# Substitutions in a minibinder against a STAS domain-containing protein

The target is a STAS domain-containing protein from Planctomycetaceae.

Target sequence: MTLQRRFKRMVIDVMGDVHVLHMGSMEIWDGADLALLREALALLIEREGCRSIVVDMQFVKYIPSGFFGMLFDWHEKRDVAFALTPPQPNVQRMLWFQQFFRFATDHGWYELNAVGRDMHTSPAGYVASEVLVEEEV

Starting binder: SLIREAKAVLLEEAAKNPASRPRLIYVYVQLRRVVLRRAANDPDPARRASQYRFLRKIRRAANRAIRNGDFGIEAVIRELQ

A model of the two together, with the target as the first chain:
């Protein structure tokens, strides 16, 4: 039994109370792609109540700035802690990233820290999410 | 090798602090990146399938350690070997 789910081309790993959303190998994202990402995050946050999310964007070379806006909205409105795997250089140069994300040396990723919120790292009890999806290549 | 580096980090964290799950997740994400890159570059379907099975073993070992609140470092290391 695996703790992995698929949503379109994205894969979600459930790792304690942290959900890791893998954006996959696609390097260039447009508005339609961002809409699919929004749906995946909405499932996690609004339907399943997840509050600690790591976005694995390590293959992404371009994404519209609306990506950051929607993370910030959930951070402010739903108390979601977001972290990003270290982004590609073009993404790191974006104003939103530079303004609101700080490298967390103890974790090896960048955290959204608009109000000093840390990623939730407490040991988790049983995770009630039931996703048994084989990873496809 | 990233795998050897990942093992060293896991051993150090397991010795120090049971609340080090975020670092284990980061290490897992980096191992996933390496394995997927190797699979993408390998033309042999059987070798690609073997690499995906290895990644599943890493994920299961990491999740077991996280779920137990104890970095069962030996269990994770066994899955990596």

However plausible they look, all structures and binding effects here are computed, not measured.

## Binder helix 2 and the preceding loop

The first candidate is Y28E, in helix 2. The starting binder, our initial incumbent, has no reliable placement on the target, so its Tyr28 has no assignable partners. Relative to the incumbent, Y28E is predicted to bind worse. Exchanging the aromatic ring for a carboxylate leaves the placement unresolved, so contacts cannot explain the decline.

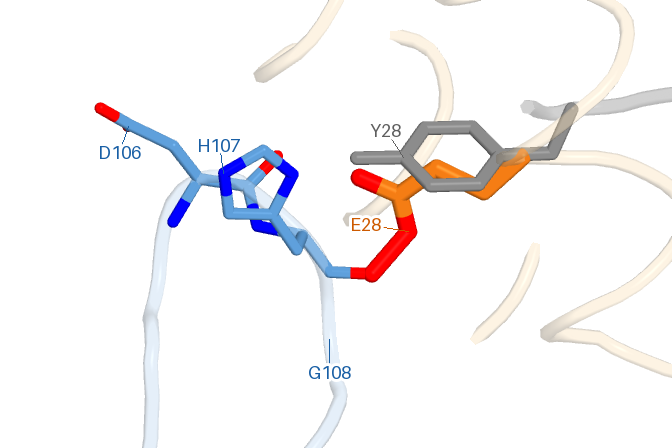
Y28E near target Asp106, His107 and Gly108, with the old binder overlaid on the new pose, the old side chain gray, the new one orange and target residues blue. Here and below, any dashes link polar atoms that lie close in one sampled model; some don't hold up in repeat predictions, and the text doesn't count them.

P18S replaces a binder loop proline, likewise without assignable partners. The variant's predicted affinity is far higher than the incumbent's, and P18S is carried forward. The binder now adopts a defined pose, although Ser18 makes no lasting target contact. Releasing proline's backbone constraint may let the neighboring helices sit more favorably.

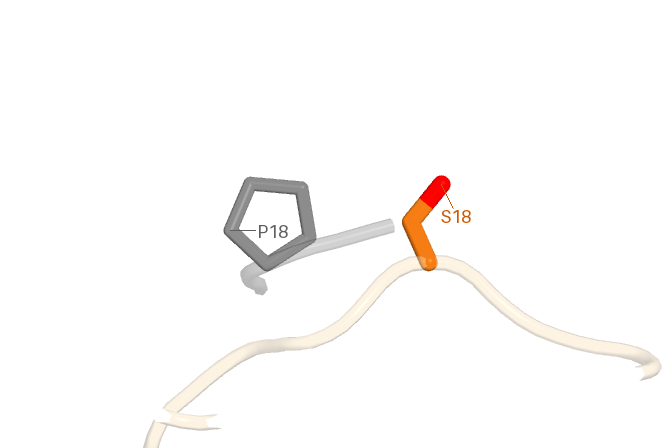
P18S, with the old binder overlaid on the new pose and no target residue near enough to draw.

## Along binder helix 3

R56K exchanges an arginine that has no stable target partner. In predicted standing, this candidate roughly matches the incumbent, which stays. Lys56 is equally unengaged, as might be expected of a charge-preserving swap outside the interface. Binder Asn63 picks up contact with target Leu3, to no evident benefit.

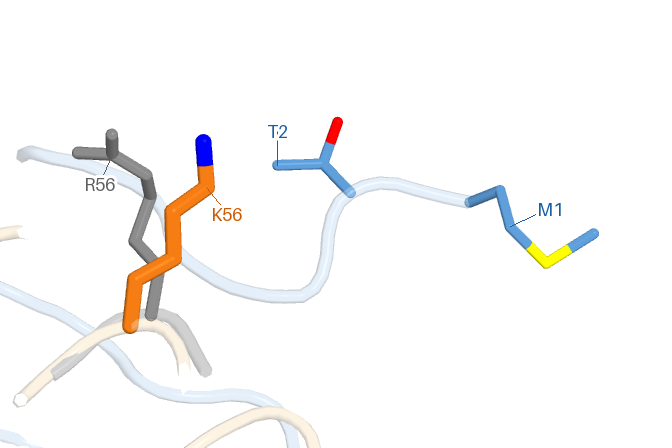
R56K beside target Met1 and Thr2.

N63Q lengthens that asparagine, which hydrogen-bonds to the backbone of target Val14. Applied to this binder, it is predicted to benefit binding, and it is kept. Gln63 retains the bond, adds one to the backbone of target Leu3, and rests against target Leu3 and Met15. The extra methylene probably gives the amide better reach and more packing surface.

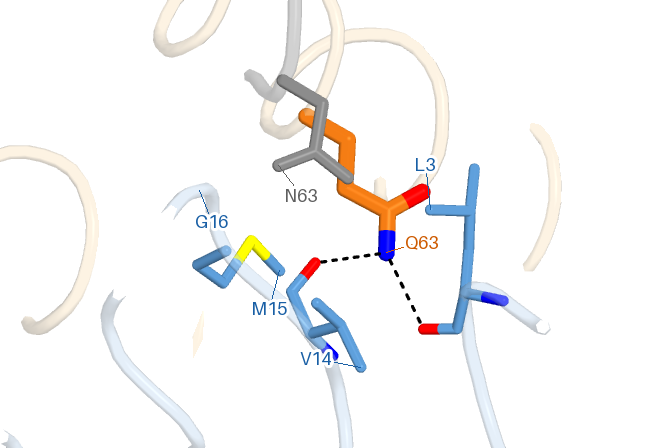
N63Q among target Leu3, Val14, Met15 and Gly16.

R59E/I66V alters binder Arg59, which lies against target Gln4, and Ile66, which meets target Met15. This variant is expected to bind far less strongly than the incumbent, and it cannot be placed reliably. Glu59 may be repelled by target Asp13, and valine may cover the methionine less well, but the two effects are not separated.

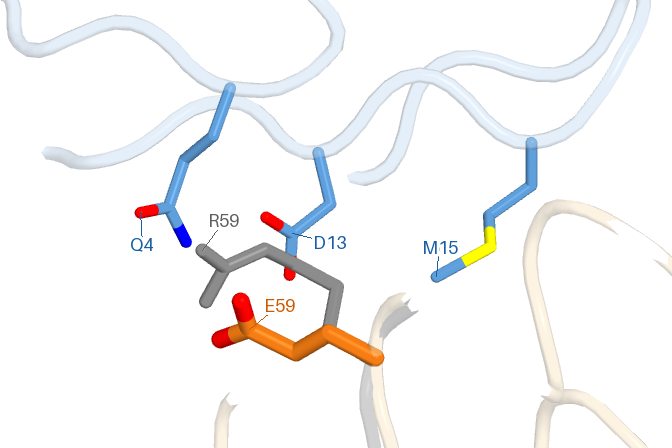
R59E overlaid on the earlier pose, near target Gln4, Asp13 and Met15.

## Facing the target's strands and loops

Y26N/R33G shrinks two helix 2 residues: Tyr26, lying against target Pro86, Gly108 and Trp109, and Arg33, against target Gln58 and Phe59. The computed call is better, and both join the incumbent.

Asn26 still touches target Trp109 and now hydrogen-bonds to the backbone of target His107 and Gly108, while Gly33 only grazes the arginine's former partners. The binder's Val29 backbone and Arg37 gain hydrogen bonds to target Gln58, Arg37 also meets target Phe59, and Gln63 loses target Leu3. A short amide plausibly suits this exposed backbone better than a bulky ring, though neither substitution can take sole credit.

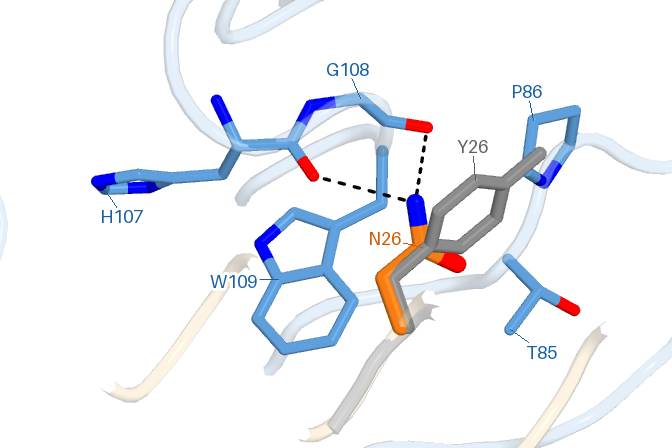
Y26N with target Thr85, Pro86, His107, Gly108 and Trp109.

P22R/R59D/Q63R/I66F spans helices 2 and 3. Binder Pro22 sits against target His107 and Trp109, and Arg59 now forms a salt bridge with target Asp13. Gln63 bonds to the target's Val14 backbone and, like Ile66, touches target Met15. Relative to the incumbent, the set is predicted to bind far worse. No dependable complex emerges. Placing an acid near target Asp13 and crowding target Met15 are both possible causes.

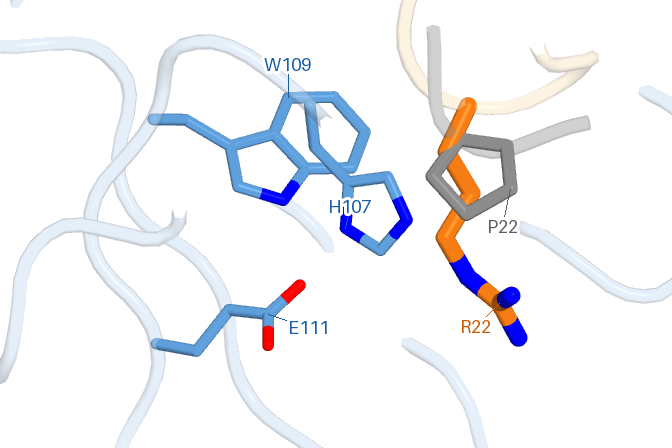
P22R near target His107, Trp109 and Glu111.

R32L/G33Q/R37V/A40I runs along helix 2. Binder Arg32 lies against and hydrogen-bonds to target His22 while pairing with target Asp56. Gly33 skims target Gln58 and Phe59, Arg37 engages both, and Ala40 touches target Phe7. The variant's modelled affinity is far lower than the incumbent's, and its placement is uncertain. Leucine and valine cannot reproduce the arginines' polar bonds, and added bulk at 33 and 40 may also interfere.

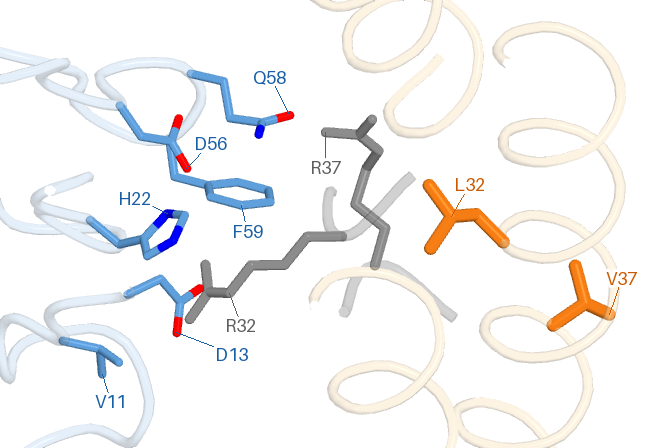
R32L and R37V overlaid on the earlier pose, near target His22, Asp56, Gln58 and Phe59.

## The binder's periphery and helix 2 face

R78E reverses a charge in helix 4, where Arg78 has no persistent target contact. In computed standing it about matches the incumbent and is not kept. Glu78 also stays unengaged, which probably explains the tolerance. Elsewhere, binder Arg59 trades its salt bridge with target Asp13 for contact with target Gln4, and Gln63 regains its bond to the target's Leu3 backbone.

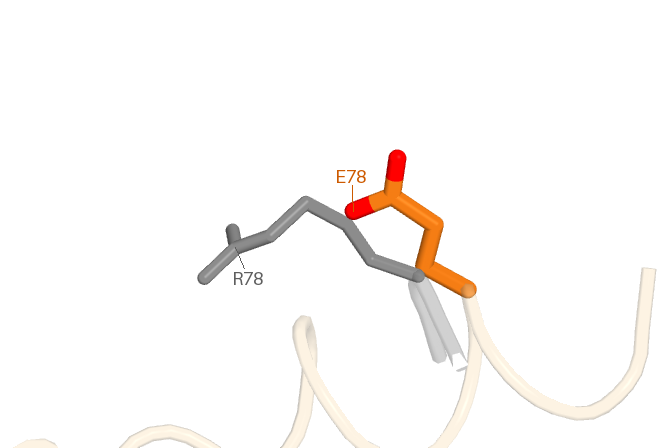
R78E, with no target residue close enough to show.

N26R/V29Y/R32L/Y52S replaces the binder's backbone-bonding Asn26, its Arg32 at target His22 and Asp56, and its unengaged Tyr52. It also enlarges Val29, which nestles against target Asp56 and Thr85. The set is predicted to be highly detrimental to binding and yields no trustworthy pose. Lost polar bonds and a ring too large for valine's space are plausible reasons.

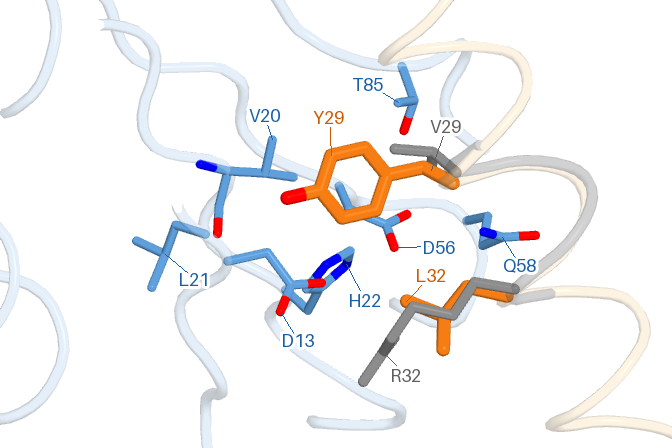
V29Y and R32L overlaid on the earlier pose, with target residues including His22, Asp56, Gln58 and Thr85.

A75S adds a hydroxyl to a helix 4 alanine with no regular target partner. In the prediction, the variant binds about as strongly as the incumbent, so alanine stays. Ser75 finds no partner either, consistent with its distance from the interface.

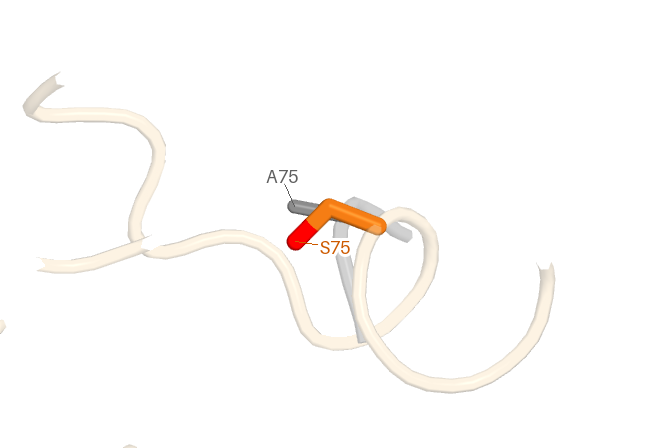
A75S, with no target residue within drawing range.

S20K/R23K changes binder Ser20 in the loop and Arg23 in helix 2, both brushing target Asp106 and His107. The computed call is no real difference, and neither is retained. Lys23 settles against target His107, Lys20 holds no contact, and binder Arg32 and Arg59 lose their salt bridges. The changes may offset each other, or those bridges may contribute little.

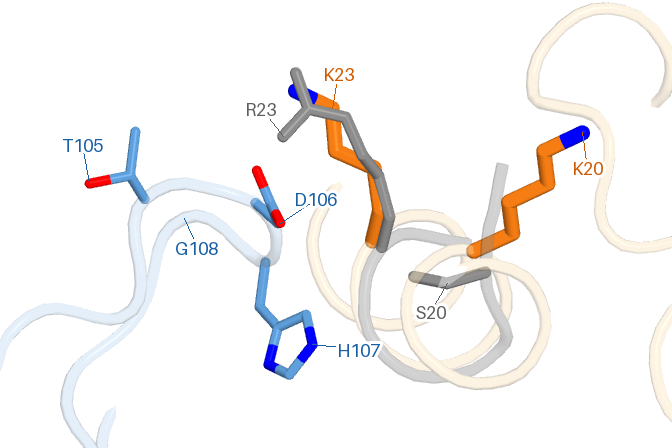
R23K and S20K beside target Thr105, Asp106, His107 and Gly108.

P22E/R23T/I25A/R32F alters binder Pro22 and Arg23 beside target His107, Arg32 at target His22 and Asp56, and Ile25, which lies against target Met15, Val18 and Trp109. Relative to the incumbent, it is expected to bind far worse. With no credible pose, the cause is uncertain, but alanine would leave a hydrophobic patch poorly covered, and phenylalanine cannot supply arginine's polar bonds.

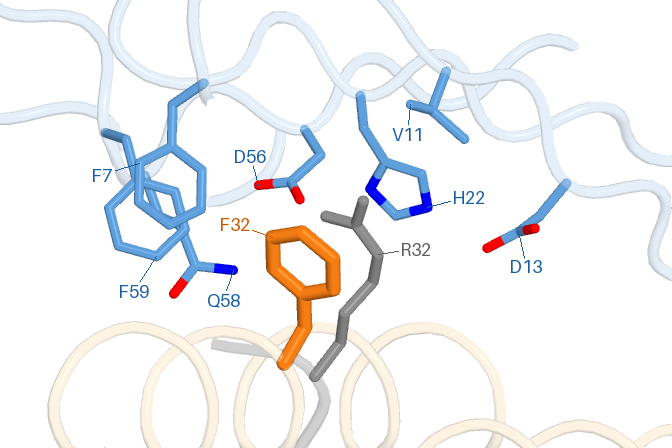
R32F overlaid on the earlier pose, with target residues including Asp13, His22 and Asp56.

## Around target Asp13, His107 and Gln58

Y28F removes the hydroxyl from binder Tyr28, which hydrogen-bonds to target Asp13 and lies across target Asp13 and Met15. The variant's predicted affinity is about the same as the incumbent's, and tyrosine stays. Phe28 loses the bond but preserves the packing, suggesting that the ring matters more than the hydroxyl.

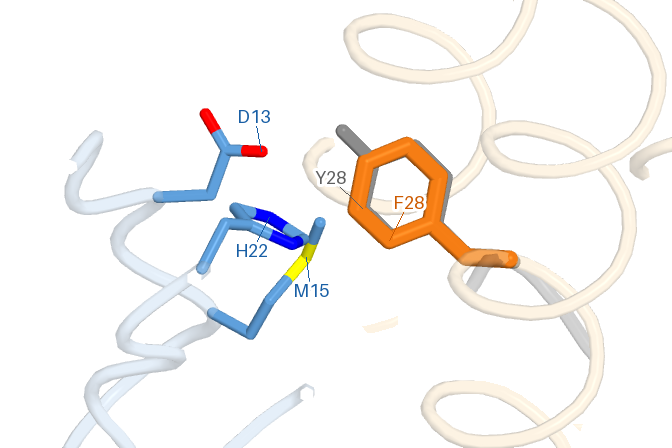
Y28F with target Asp13, Met15 and His22.

S20T/S50A/Y52R/K57R changes binder Ser20, lightly touching target Asp106 and His107, and three helix 3 residues without lasting target contacts. Its predicted standing is about level with the incumbent, which remains. Thr20 makes the same glancing contact and the others stay free, so the interface probably changes little.

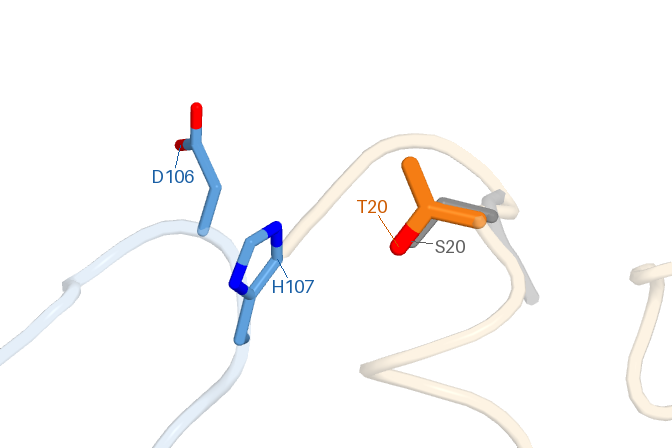
S20T next to target Asp106 and His107.

Y28W/R32K/Y52F/I66P replaces binder Tyr28 and Ile66, both on target Met15, along with Arg32 at target His22 and Asp56 and the unengaged Tyr52. Applied to this binder, the set is predicted to harm binding.

The pose shifts. Trp28 keeps the ring's packing, while Lys32 still touches target His22 but bonds to target Gln4 and Asp13 instead. Pro66 loses target Met15 and may distort helix 3. Binder Ile25 loses target Val18, and Val29 and Arg37 lose their bonds to target Gln58. New contacts, from binder Val29 to target Val20 and Val54 and from the binder's Gln30 backbone to target Gln58, apparently do not compensate.

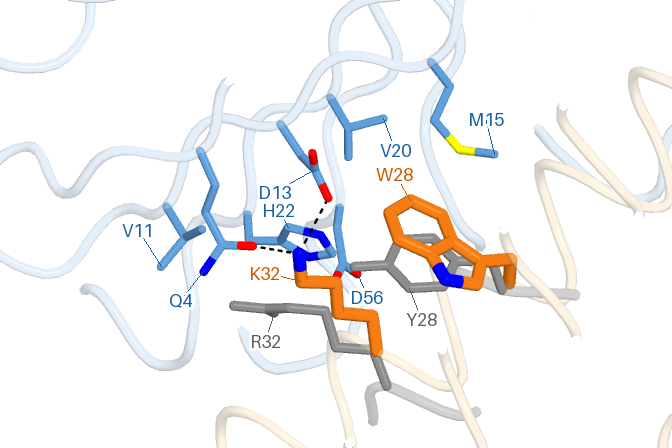
R32K and Y28W with target residues including Gln4, Asp13, Met15, His22 and Asp56.

L36V shortens a helix 2 leucine that touches target Phe7 and Phe59. As modelled, the variant binds about as strongly as the incumbent, and it is not adopted. Val36 reaches only target Phe59, binder Arg32 loses its salt bridge to target Asp56, and Arg37 its bond to target Gln58. These contacts seem dispensable here.

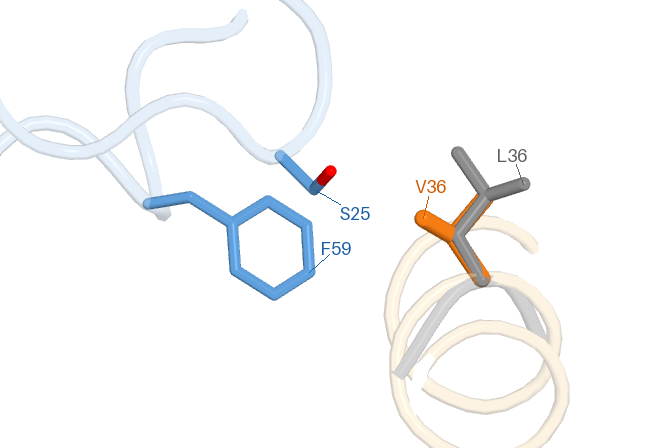
L36V near target Ser25 and Phe59, with the old binder overlaid on the new pose.

R4A/Q30R/R38F/A49R changes residues across helices 1 to 3, none in sustained contact with the target. The computed call is better, and all four are kept. None of the new side chains holds a target contact either. Binder Gln63 regains its packing and backbone bond with target Leu3, Arg59 swaps target Asp13 for Gln4, and Arg37 releases target Gln58 and Phe59. An indirect effect on the helices is possible, but the contacts do not clearly explain the gain.

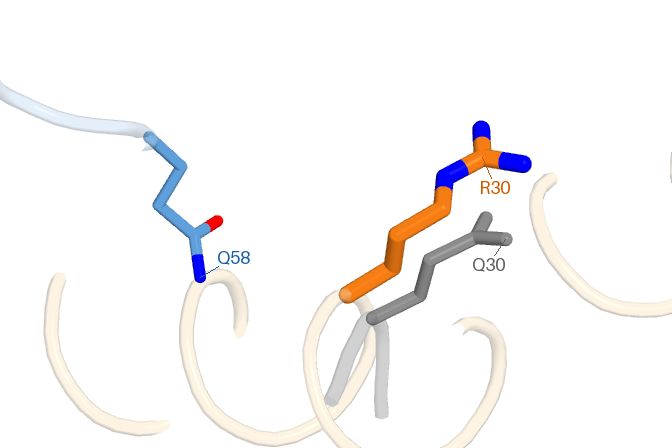
Q30R near target Gln58.

## The whole interface

The best design overall carries R4A/P18S/Y26N/Q30R/R33G/R38F/A49R/N63Q. It has a confidently modelled interface and is predicted to bind far better than the start.

Its sequence: SLIAEAKAVLLEEAAKNSASRPRLINVYVRLRGVVLRFAANDPDPARRRSQYRFLRKIRRAAQRAIRNGDFGIEAVIRELQ

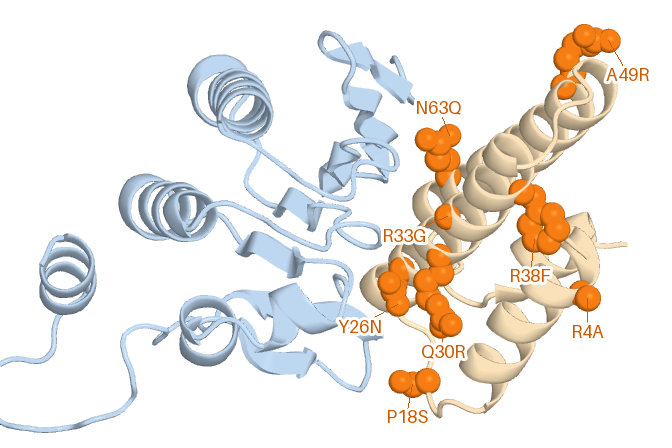
The whole complex, with the target pale blue, the binder pale orange and side chains that differ from the start as orange spheres.

The predictions favor a binder that covers target Met15, Val18 and Trp109 with nonpolar side chains: Pro22, Ile25 and a tyrosine or phenylalanine at 28 from helix 2, plus Ile66 from helix 3. Around that patch they favor amides that reach the target's backbone, namely Gln63 and Asn26, the latter tested only alongside Gly33. Compact Val29 fits against target Asp56 and Thr85, Arg32 engages target His22 and Asp56, and Arg59 lies by target Gln4 and Asp13. Binder Arg21, never varied, pairs with target Asp17. Serine is strongly preferred over proline at binder position 18, despite making no lasting contact.

The predictions disfavor sets that put an acid at binder position 59, a hydrophobic residue at 32 or a bulky ring at 29, or that replace Pro22, Ile25 or Ile66. These warnings all come from combined substitutions, so individual blame is uncertain. Single salt bridges can disappear at little predicted cost, while replacing several central interface residues at once is the main thing to avoid.